Shaping a nanobody against head decoration protein

A glutamate on a strand of bacterial head decoration protein stands out at this binding site: the starting nanobody meets it with a salt bridge, an aromatic ring and a backbone hydrogen bond. Every structure and effect described here is predicted, and none comes from measurement.

Target sequence: MAFLDDAVLDSGLSALTGISSPVLHICSAEPTSRSEALSLSLGNKTGITIGSPGDRTGGGRKVTISAITDGEVTATDEATSWAIIDDSKLWAANDLSAPQNVTDGNTFTLPAFDIGIPDPA

Starting nanobody: EVQLVESGGGLVQPGGSLTLSCAASGSISSLKLVAWYRQAPGKKRELVAGIRSDGSTKYMDSVKGRFTISRDNAKNSVYLQMNSLRAEDTAVYYCAAASYGASRFNYWGQGTLVTVSS

The predicted pose of the binder on its target:
């Protein structure tokens, strides 16, 4: 079994906690760039909270994105992905736990979720 | 299962126009999103324009006002009208689609080459 101290994994996760103005977008498909995230965006929440690194269930480390209760929907479609961007890059993207139909002018909610780095194999 | 086939690419002079077509083997009304991507040699593939099932459209900034995406449900086709073409528009253009429930574009065409050169 390989070993990496938590501090090594936490240095990677600290790139996420260090984003100065993070914005979460819900998207109609998973983007692979910031420009694509904006094009595919169905809504967003500015000023999201990314918690400090902690123990990940099953091994490794993770950060938790706090629940969103007041996200702004800006287009009507089926959201299947989320993306975290700032003014310069796409930092992370993945699938939503379930597709969510959204309607322009409404709000969206997301429960808290984790972004993790597993222990080495 | 949906298959996508692009056509309409070719050689065109700067300032010229081309219309790209994307023919689908299945109903395009069952697709959440149909988009045109392009990829120039040595560059990452980029989303150019998209059209949703309700007809709403999105464009990358550099093509706004020059390119128009449209669809014709009766012909099961999506089009990209490209006007005022520039050398920077030279690329292979791909039609892509996402079905409902998909997190990614899950159908891709083979691509059609557009060359803008004098």
């Amino acid at each position: 079994m390989a070993f990496l101290d938590d501090a090594v994994l936490d240095s990677g996760l600290s790139a996420l906690t260090g984003i100065s103005s993070p914005v979460l977008h819900i998207c109609s498909a998973e983007p692979t760039s910031r420009s694509e995230a904006l094009s595919l965006s169905l809504g967003n929440k500015t000023g999201i909270t990314i918690g400090s690194p902690g123990d990940r269930t099953g091994g490794g480390r993770k950060v938790t994105i706090s629940a969103i209760t007041d996200g702004e929907v800006t287009a009507t479609d089926e959201a299947t992905s989320w993306a975290i961007i700032d003014d310069s890059k796409l930092w992370a993207a993945n699938d939503l736990s379930a597709p969510q139909n959204v309607t322009d002018g409404n709000t969206f909610t997301l429960p808290a979720f984790d972004i993790g780095i597993p222990d080495p194999a | 299962e949906v298959q996508l086939v692009e056509s309409g690419g070719g050689l065109v002079q700067p300032g010229g126009s081309l219309t790209l077509s994307c023919a689908a083997s299945g109903s395009i009304s069952s697709l959440k999103l149909v988009a045109w991507y392009r990829q120039a040699p040595g560059k990452k593939r980029e989303l150019v324009a998209g059209i949703r099932s309700d007809g709403s459209t999105k464009y990358m900034d550099s093509v706004k006002g020059r390119f128009t995406i449209s669809r014709d449900n009766a012909k099961n086709s999506v089009y990209l009208q490209m006007n005022s073409l520039r050398a920077e528009d030279t690329a292979v253009y791909y039609c892509a689609a996402a079905s409902y429930g998909a997190s990614r574009f899950n159908y891709w065409g083979q691509g059609t080459l557009v060359t803008v050169s004098s």

Numbering runs sequentially along each chain, without an antibody scheme. The glutamate is target Glu78, and the site also includes the acidic Glu30, Glu36, Asp77 and Asp95. The binder uses its variable loops, CDR1 to CDR3, and part of its framework. Each round is compared with the parent sequence, meaning the best design so far.

Round 1. Carrying tyrosine in place of Arg52, the binder is predicted to bind better than the parent sequence. This CDR2 position gives up its salt bridge to target Asp77, but the tyrosine still rests against that residue and adds packing and a hydrogen bond with target Ser28. Binder Lys32 also gains a hydrogen bond to the target's Glu78 backbone. These additions seem to outweigh the lost charge pair, and Tyr52 is kept.

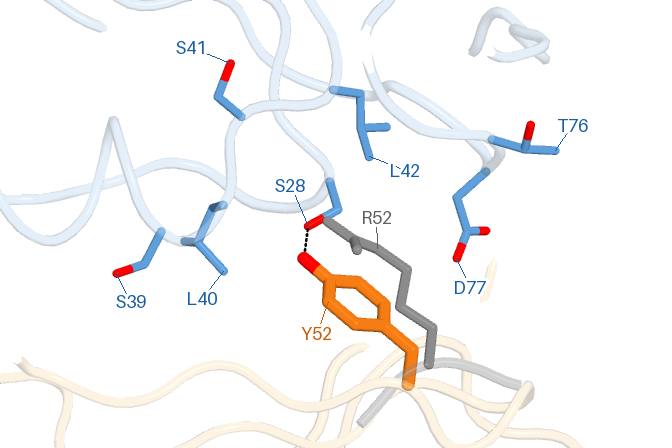
Tyrosine (orange) in place of Arg52 (gray), with target residues including Ser28 and Asp77 in blue. Only one of the repeated predictions is pictured each time, with dashes for its possible hydrogen bonds; the description keeps to bonds found in a majority of the models.

Round 2. My guess from the model is that arginine in place of Lys32, with asparagine in place of both Tyr100 and Gly101, greatly weakens binding. In the parent sequence, all three engage target Glu78: the CDR1 lysine by charge, the CDR3 tyrosine by packing and the glycine through its backbone. The variant has no reliable placement, and no single replacement can be blamed.

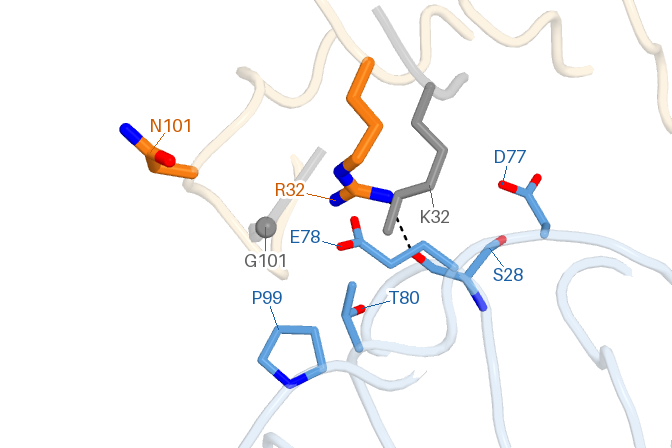
Arginine in place of Lys32 and asparagine in place of Gly101, with target Asp77, Glu78 and Thr80.

Round 3. According to the structural model, valine in place of Gly101 sharply decreases binding. The glycine backbone hydrogen bonds to target Glu78, whereas the valine variant finds no convincing position. Glycine takes little room and allows unusual backbone angles, so a branched side chain may crowd the interface or distort the loop.

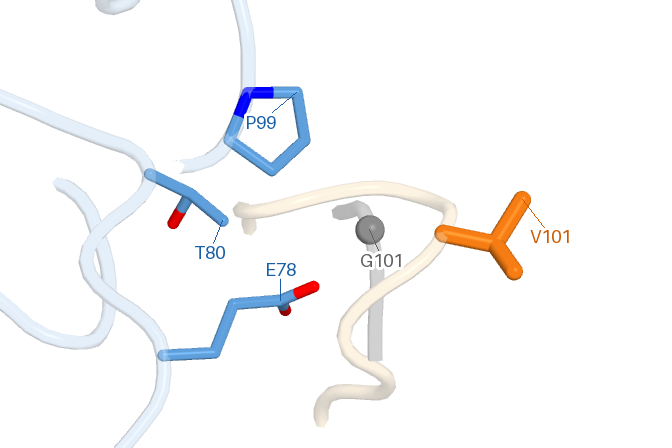
Valine in place of Gly101, laid onto the parent pose beside target Glu78, Thr80 and Pro99.

Round 4. In the presence of leucine in place of Ala98, modelled binding appears enhanced. This CDR3 alanine makes no lasting target contact, while leucine reaches target Ala29. The new nonpolar packing apparently more than pays for hydrogen bonds lost from binder Lys32 to target Thr80, and from binder Ser103 to target Thr80 and Ser81. Leu98 is carried forward.

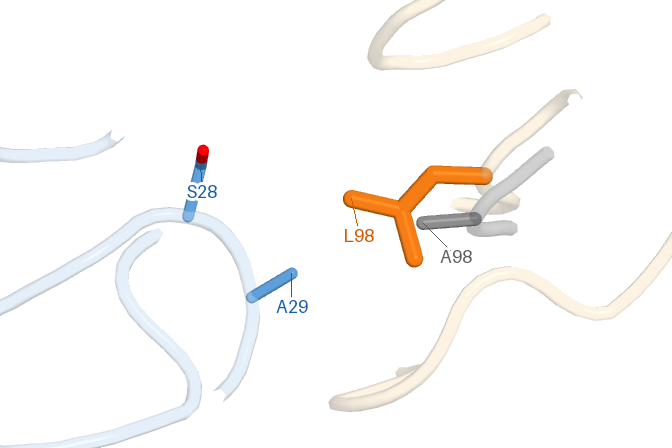
Leucine in place of Ala98, with target Ser28 and Ala29.

Round 5. If the binder takes tryptophan in place of Tyr52, lysine in place of Leu98 and leucine in place of Tyr100, binding is expected to fall steeply. The original side chains lie against target Ser28, Asp77, Ala29 and Glu78, and no dependable complex emerges without them. Extra bulk, a charge at a nonpolar contact or a missing ring could each contribute.

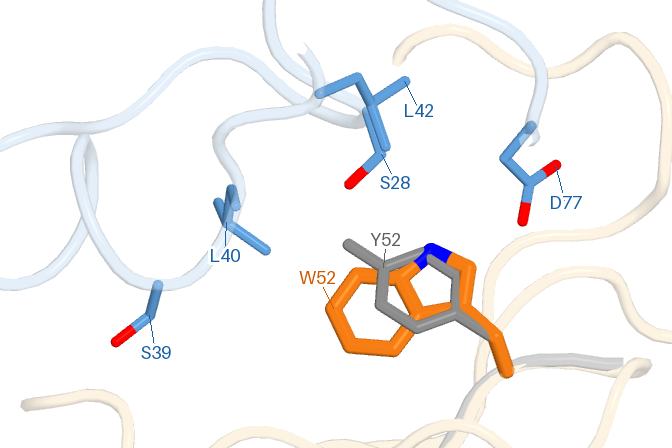
Tryptophan in place of Tyr52, overlaid on the parent pose near target Ser28, Leu40 and Asp77.

Round 6. Carrying histidine in place of Tyr100, the binder is impaired in predicted binding. Tyrosine lies against target Glu78, which histidine only grazes. The smaller ring probably covers the glutamate side chain less well.

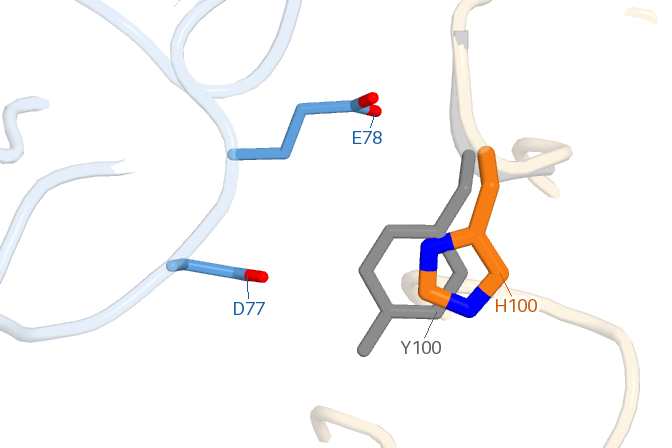
Histidine in place of Tyr100, with target Asp77 and Glu78.

Round 7. My prediction is that glutamate in place of Arg104 severely weakens binding. This CDR3 arginine forms a salt bridge with target Glu30, and the variant cannot be placed with confidence. Reversing the charge likely turns an attraction into repulsion between carboxylates.

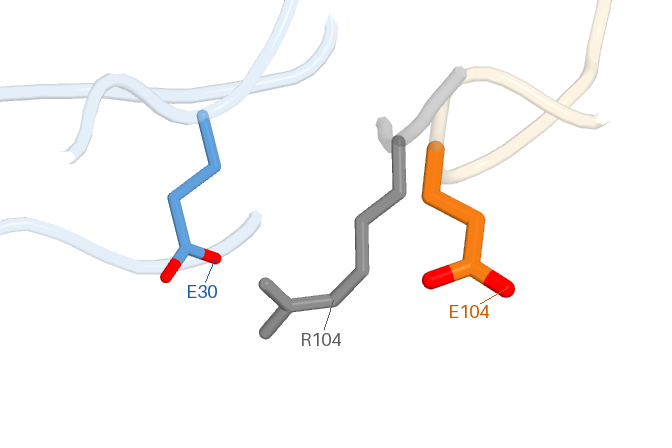
Glutamate in place of Arg104, laid onto the parent pose beside target Glu30.

Round 8. According to the structural model, serine in place of Asp54 increases binding. Neither residue holds a steady target contact from this CDR2 position, so contacts do not explain the gain. Shedding a negative charge near an acidic surface is one possible reason. Ser54 joins the parent sequence.

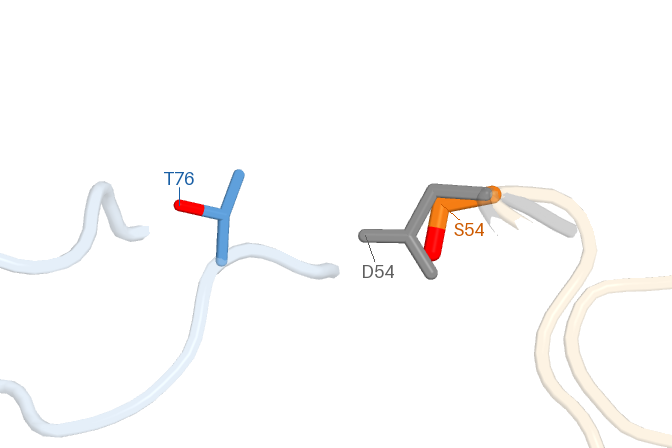
Serine in place of Asp54, with target Thr76.

Round 9. With aspartate in place of Lys58, computed binding appears greatly diminished. The CDR2 lysine only brushes target Ser39 and Ser41, and aspartate lies just as loosely by target Leu38 and Ser39. Farther off, binder Tyr100 loses its packing against target Glu78. With such light local contacts, the added negative charge is a plausible cause.

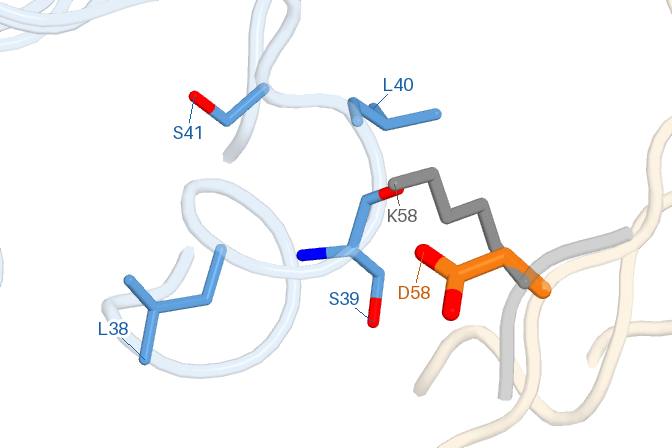
Aspartate in place of Lys58, with target Leu38 through Ser41.

Round 10. If arginine in place of Lys32 is applied alone, binding is predicted to go down. Arginine retains the hydrogen bonds to the target's Ser28 and Glu78 backbones and the Glu78 salt bridge, and adds a bridge to target Asp77. However, binder Tyr100 loses its packing on target Glu78, and binder Ala102 its backbone bond to target Thr80. The larger charged group may unsettle CDR3, costing more than the new bridge returns.

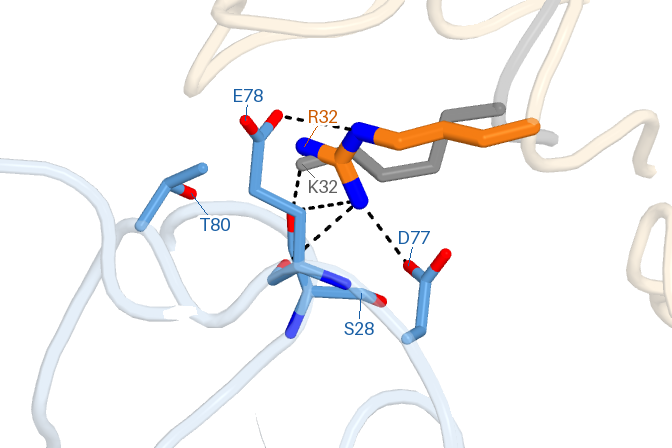
Arginine in place of Lys32, with target Ser28, Asp77, Glu78 and Thr80.

Round 11. Carrying arginine in place of Tyr52, alanine in place of Leu98 and threonine in place of Ser99, the binder is strongly impaired in modelled binding. The salt bridge to target Asp77 returns, but tyrosine's contacts with target Ser28 and leucine's with target Ala29 disappear. Threonine in CDR3 merely skims target Glu78, where serine has no steady contact. Undoing earlier gains probably matters, though threonine's share cannot be separated.

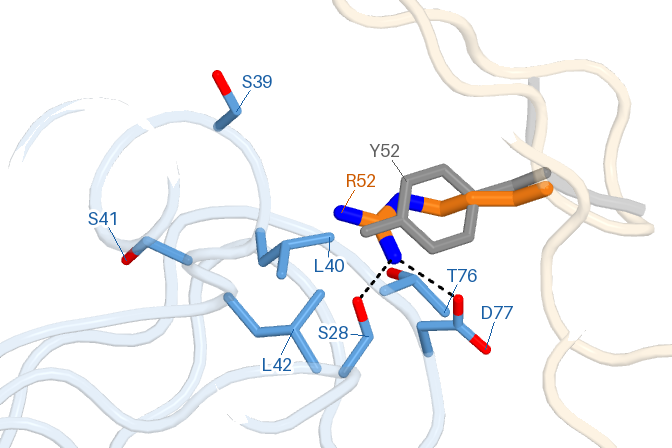
Arginine in place of Tyr52, with target Ser28, Leu40 and Asp77.

Round 12. My guess from the model is that alanine in place of Tyr59 leaves binding about unchanged. Either CDR2 residue makes only glancing contact with target Ser39, suggesting that the ring contributes little to the interface. The parent sequence keeps tyrosine.

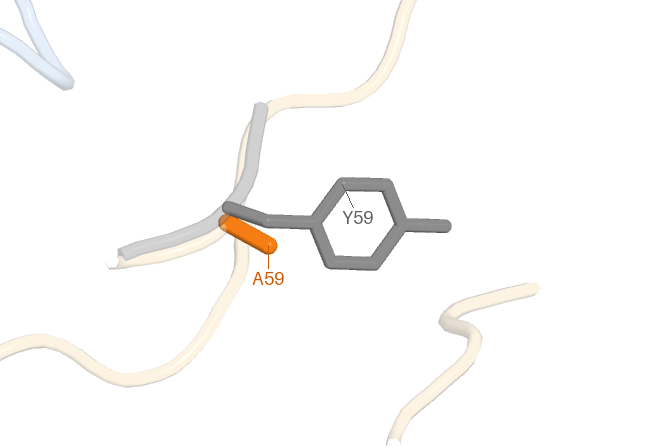
Alanine in place of Tyr59, with no target residue close enough to draw.

Round 13. According to the structural model, aspartate in place of Ser103 greatly decreases binding. This CDR3 serine pairs backbone to backbone with target Glu30, sits against target Thr80 and hydrogen bonds to target Asp95. The variant yields no trustworthy arrangement, plausibly because a carboxylate cannot donate a hydrogen bond as a hydroxyl does, and repels the nearby acids.

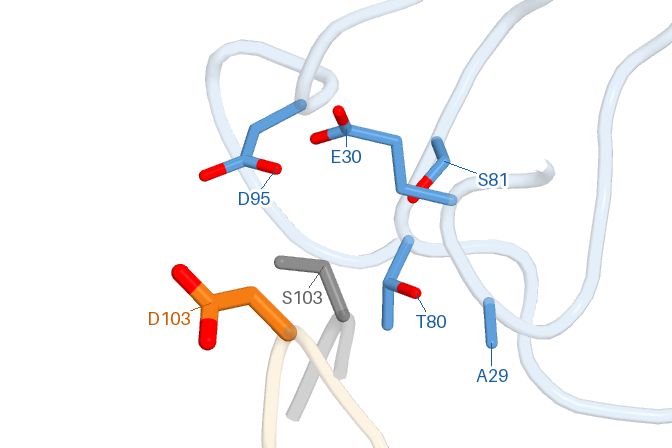
Aspartate in place of Ser103, overlaid on the parent pose near target Glu30, Thr80 and Asp95.

Round 14. In the presence of lysine in place of Ser103, predicted binding appears much diminished. Lysine keeps the backbone bond to target Glu30 and forms a salt bridge with target Asp95. Yet binder Tyr100 and Gly101 lose their hold on target Glu78, and binder Ala102 on target Thr80. Since both charges fare badly here, the loop probably needs a small, neutral residue to seat itself.

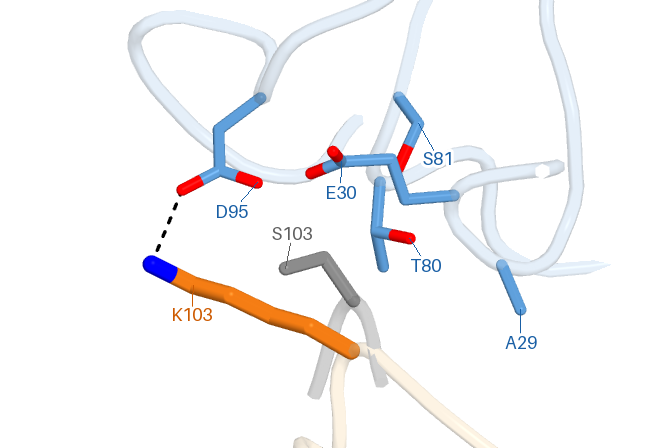
Lysine in place of Ser103, with target Glu30, Thr80 and Asp95.

Round 15. If threonine is put in place of Ala102, binding is expected to stay roughly flat. Both residues hydrogen bond to target Thr80 through the backbone, which may explain why this side chain can change at little cost. The replacement is not retained.

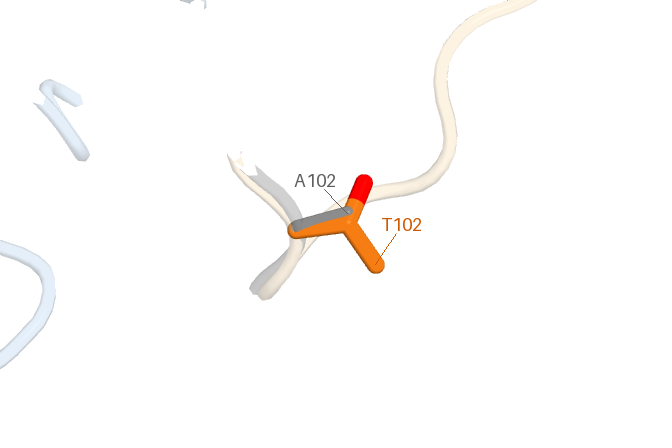
Threonine in place of Ala102, with no target residue near enough to show.

Round 16. Carrying alanine in place of Leu98 as its only replacement, the binder is predicted to bind far less well than the parent sequence. Packing against target Ala29 vanishes, and new contact between binder Ser103 and target Asp95 evidently does not compensate. This isolates the value of leucine, which likely lies in its longer nonpolar reach.

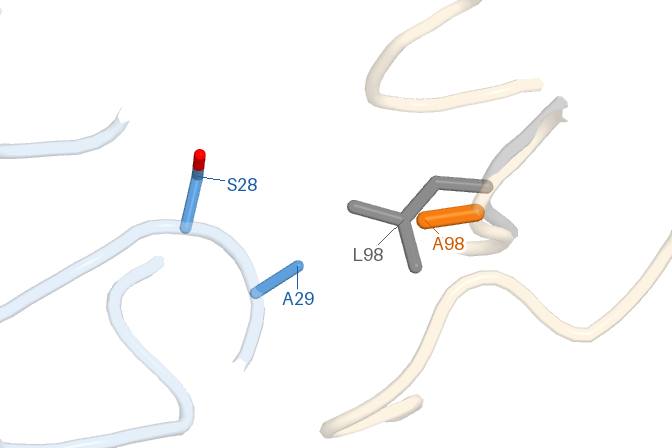
Alanine in place of Leu98, with target Ser28 and Ala29.

Round 17. My prediction is that phenylalanine in place of Leu31, with arginine in place of both Lys58 and Ala102, strengthens binding. Position 31 in CDR1 has no steady target contact before or after. Arg58 grazes target Ser39 and Ala75, Arg102 preserves the backbone bond to target Thr80, and binder Lys32 regains its own bond to that threonine. Added positive charge may suit the acidic site, but no replacement earns individual credit. All three are kept.

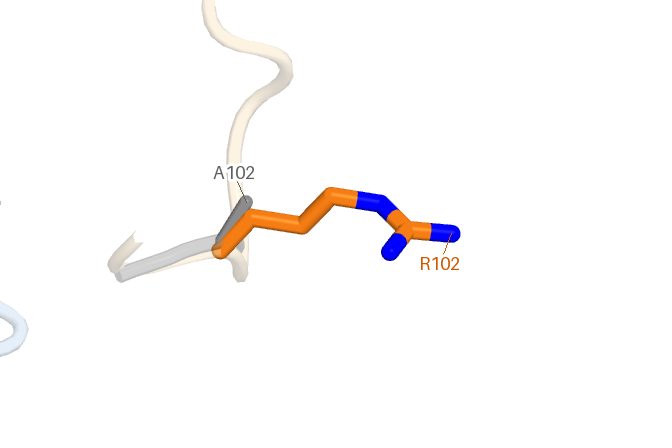
Arginine in place of Ala102, with no target residue within drawing distance.

Round 18. According to the structural model, leucine in place of Phe105 decreases binding. Both side chains scarcely reach target Ala29, so direct contacts explain little. Binder Lys32 loses its hydrogen bond to target Thr80, hinting that this CDR3 ring helps position the loops.

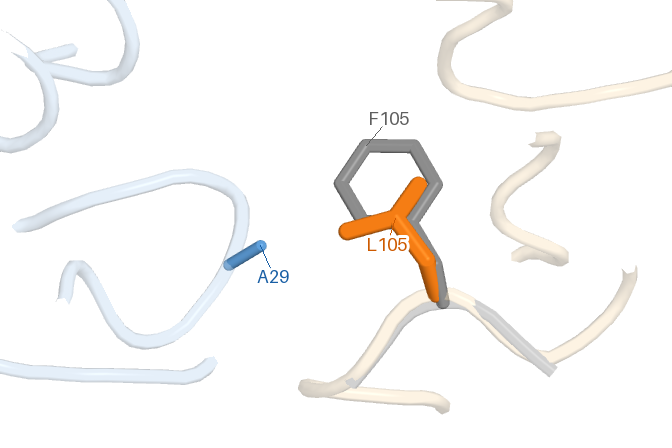
Leucine in place of Phe105, with target Ala29.

The best design comes from round 17 and is predicted to bind far better than the starting nanobody, with a confidently modelled interface. It carries Phe31, Tyr52, Ser54, Arg58, Leu98 and Arg102.

Final sequence: EVQLVESGGGLVQPGGSLTLSCAASGSISSFKLVAWYRQAPGKKRELVAGIYSSGSTRYMDSVKGRFTISRDNAKNSVYLQMNSLRAEDTAVYYCAALSYGRSRFNYWGQGTLVTVSS

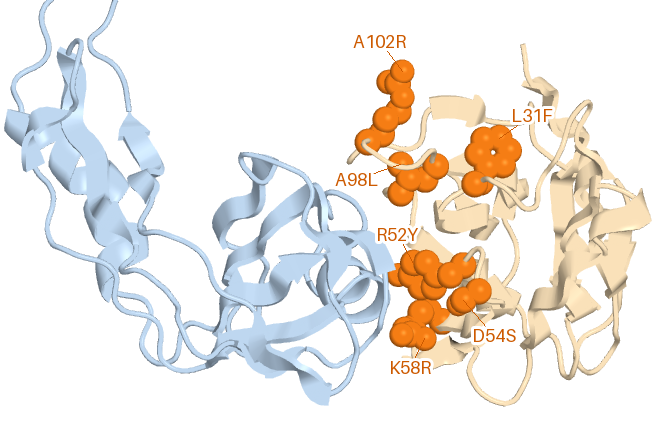
The final complex, with the target pale blue, the binder pale orange and side chains that differ from the start as orange spheres.

The predictions favor a binder that surrounds target Glu78 with lysine at 32, tyrosine at 100 and glycine at 101. They also favor tyrosine at 52 against target Ser28 and Asp77, nonpolar leucine at 98 against target Ala29, a small hydroxyl side chain at 103 for target Asp95, and a positive charge at 104 for target Glu30. Phenylalanine is preferred to leucine at 105, while 59 and 102 tolerate the replacements tried. In the framework, Tyr37 and Leu47 meet the target's helical Glu36, and Lys44 bonds to the target's Thr32 backbone, though these positions are untested.

The predictions disfavor acidic residues at binder positions 54, 58, 103 and 104, extra bulk at 32, 101 and 103, and smaller side chains at 98 and 100. Even on this acidic surface, they favor preserving the packing and backbone hydrogen bonds of CDR3 over adding a salt bridge at their expense.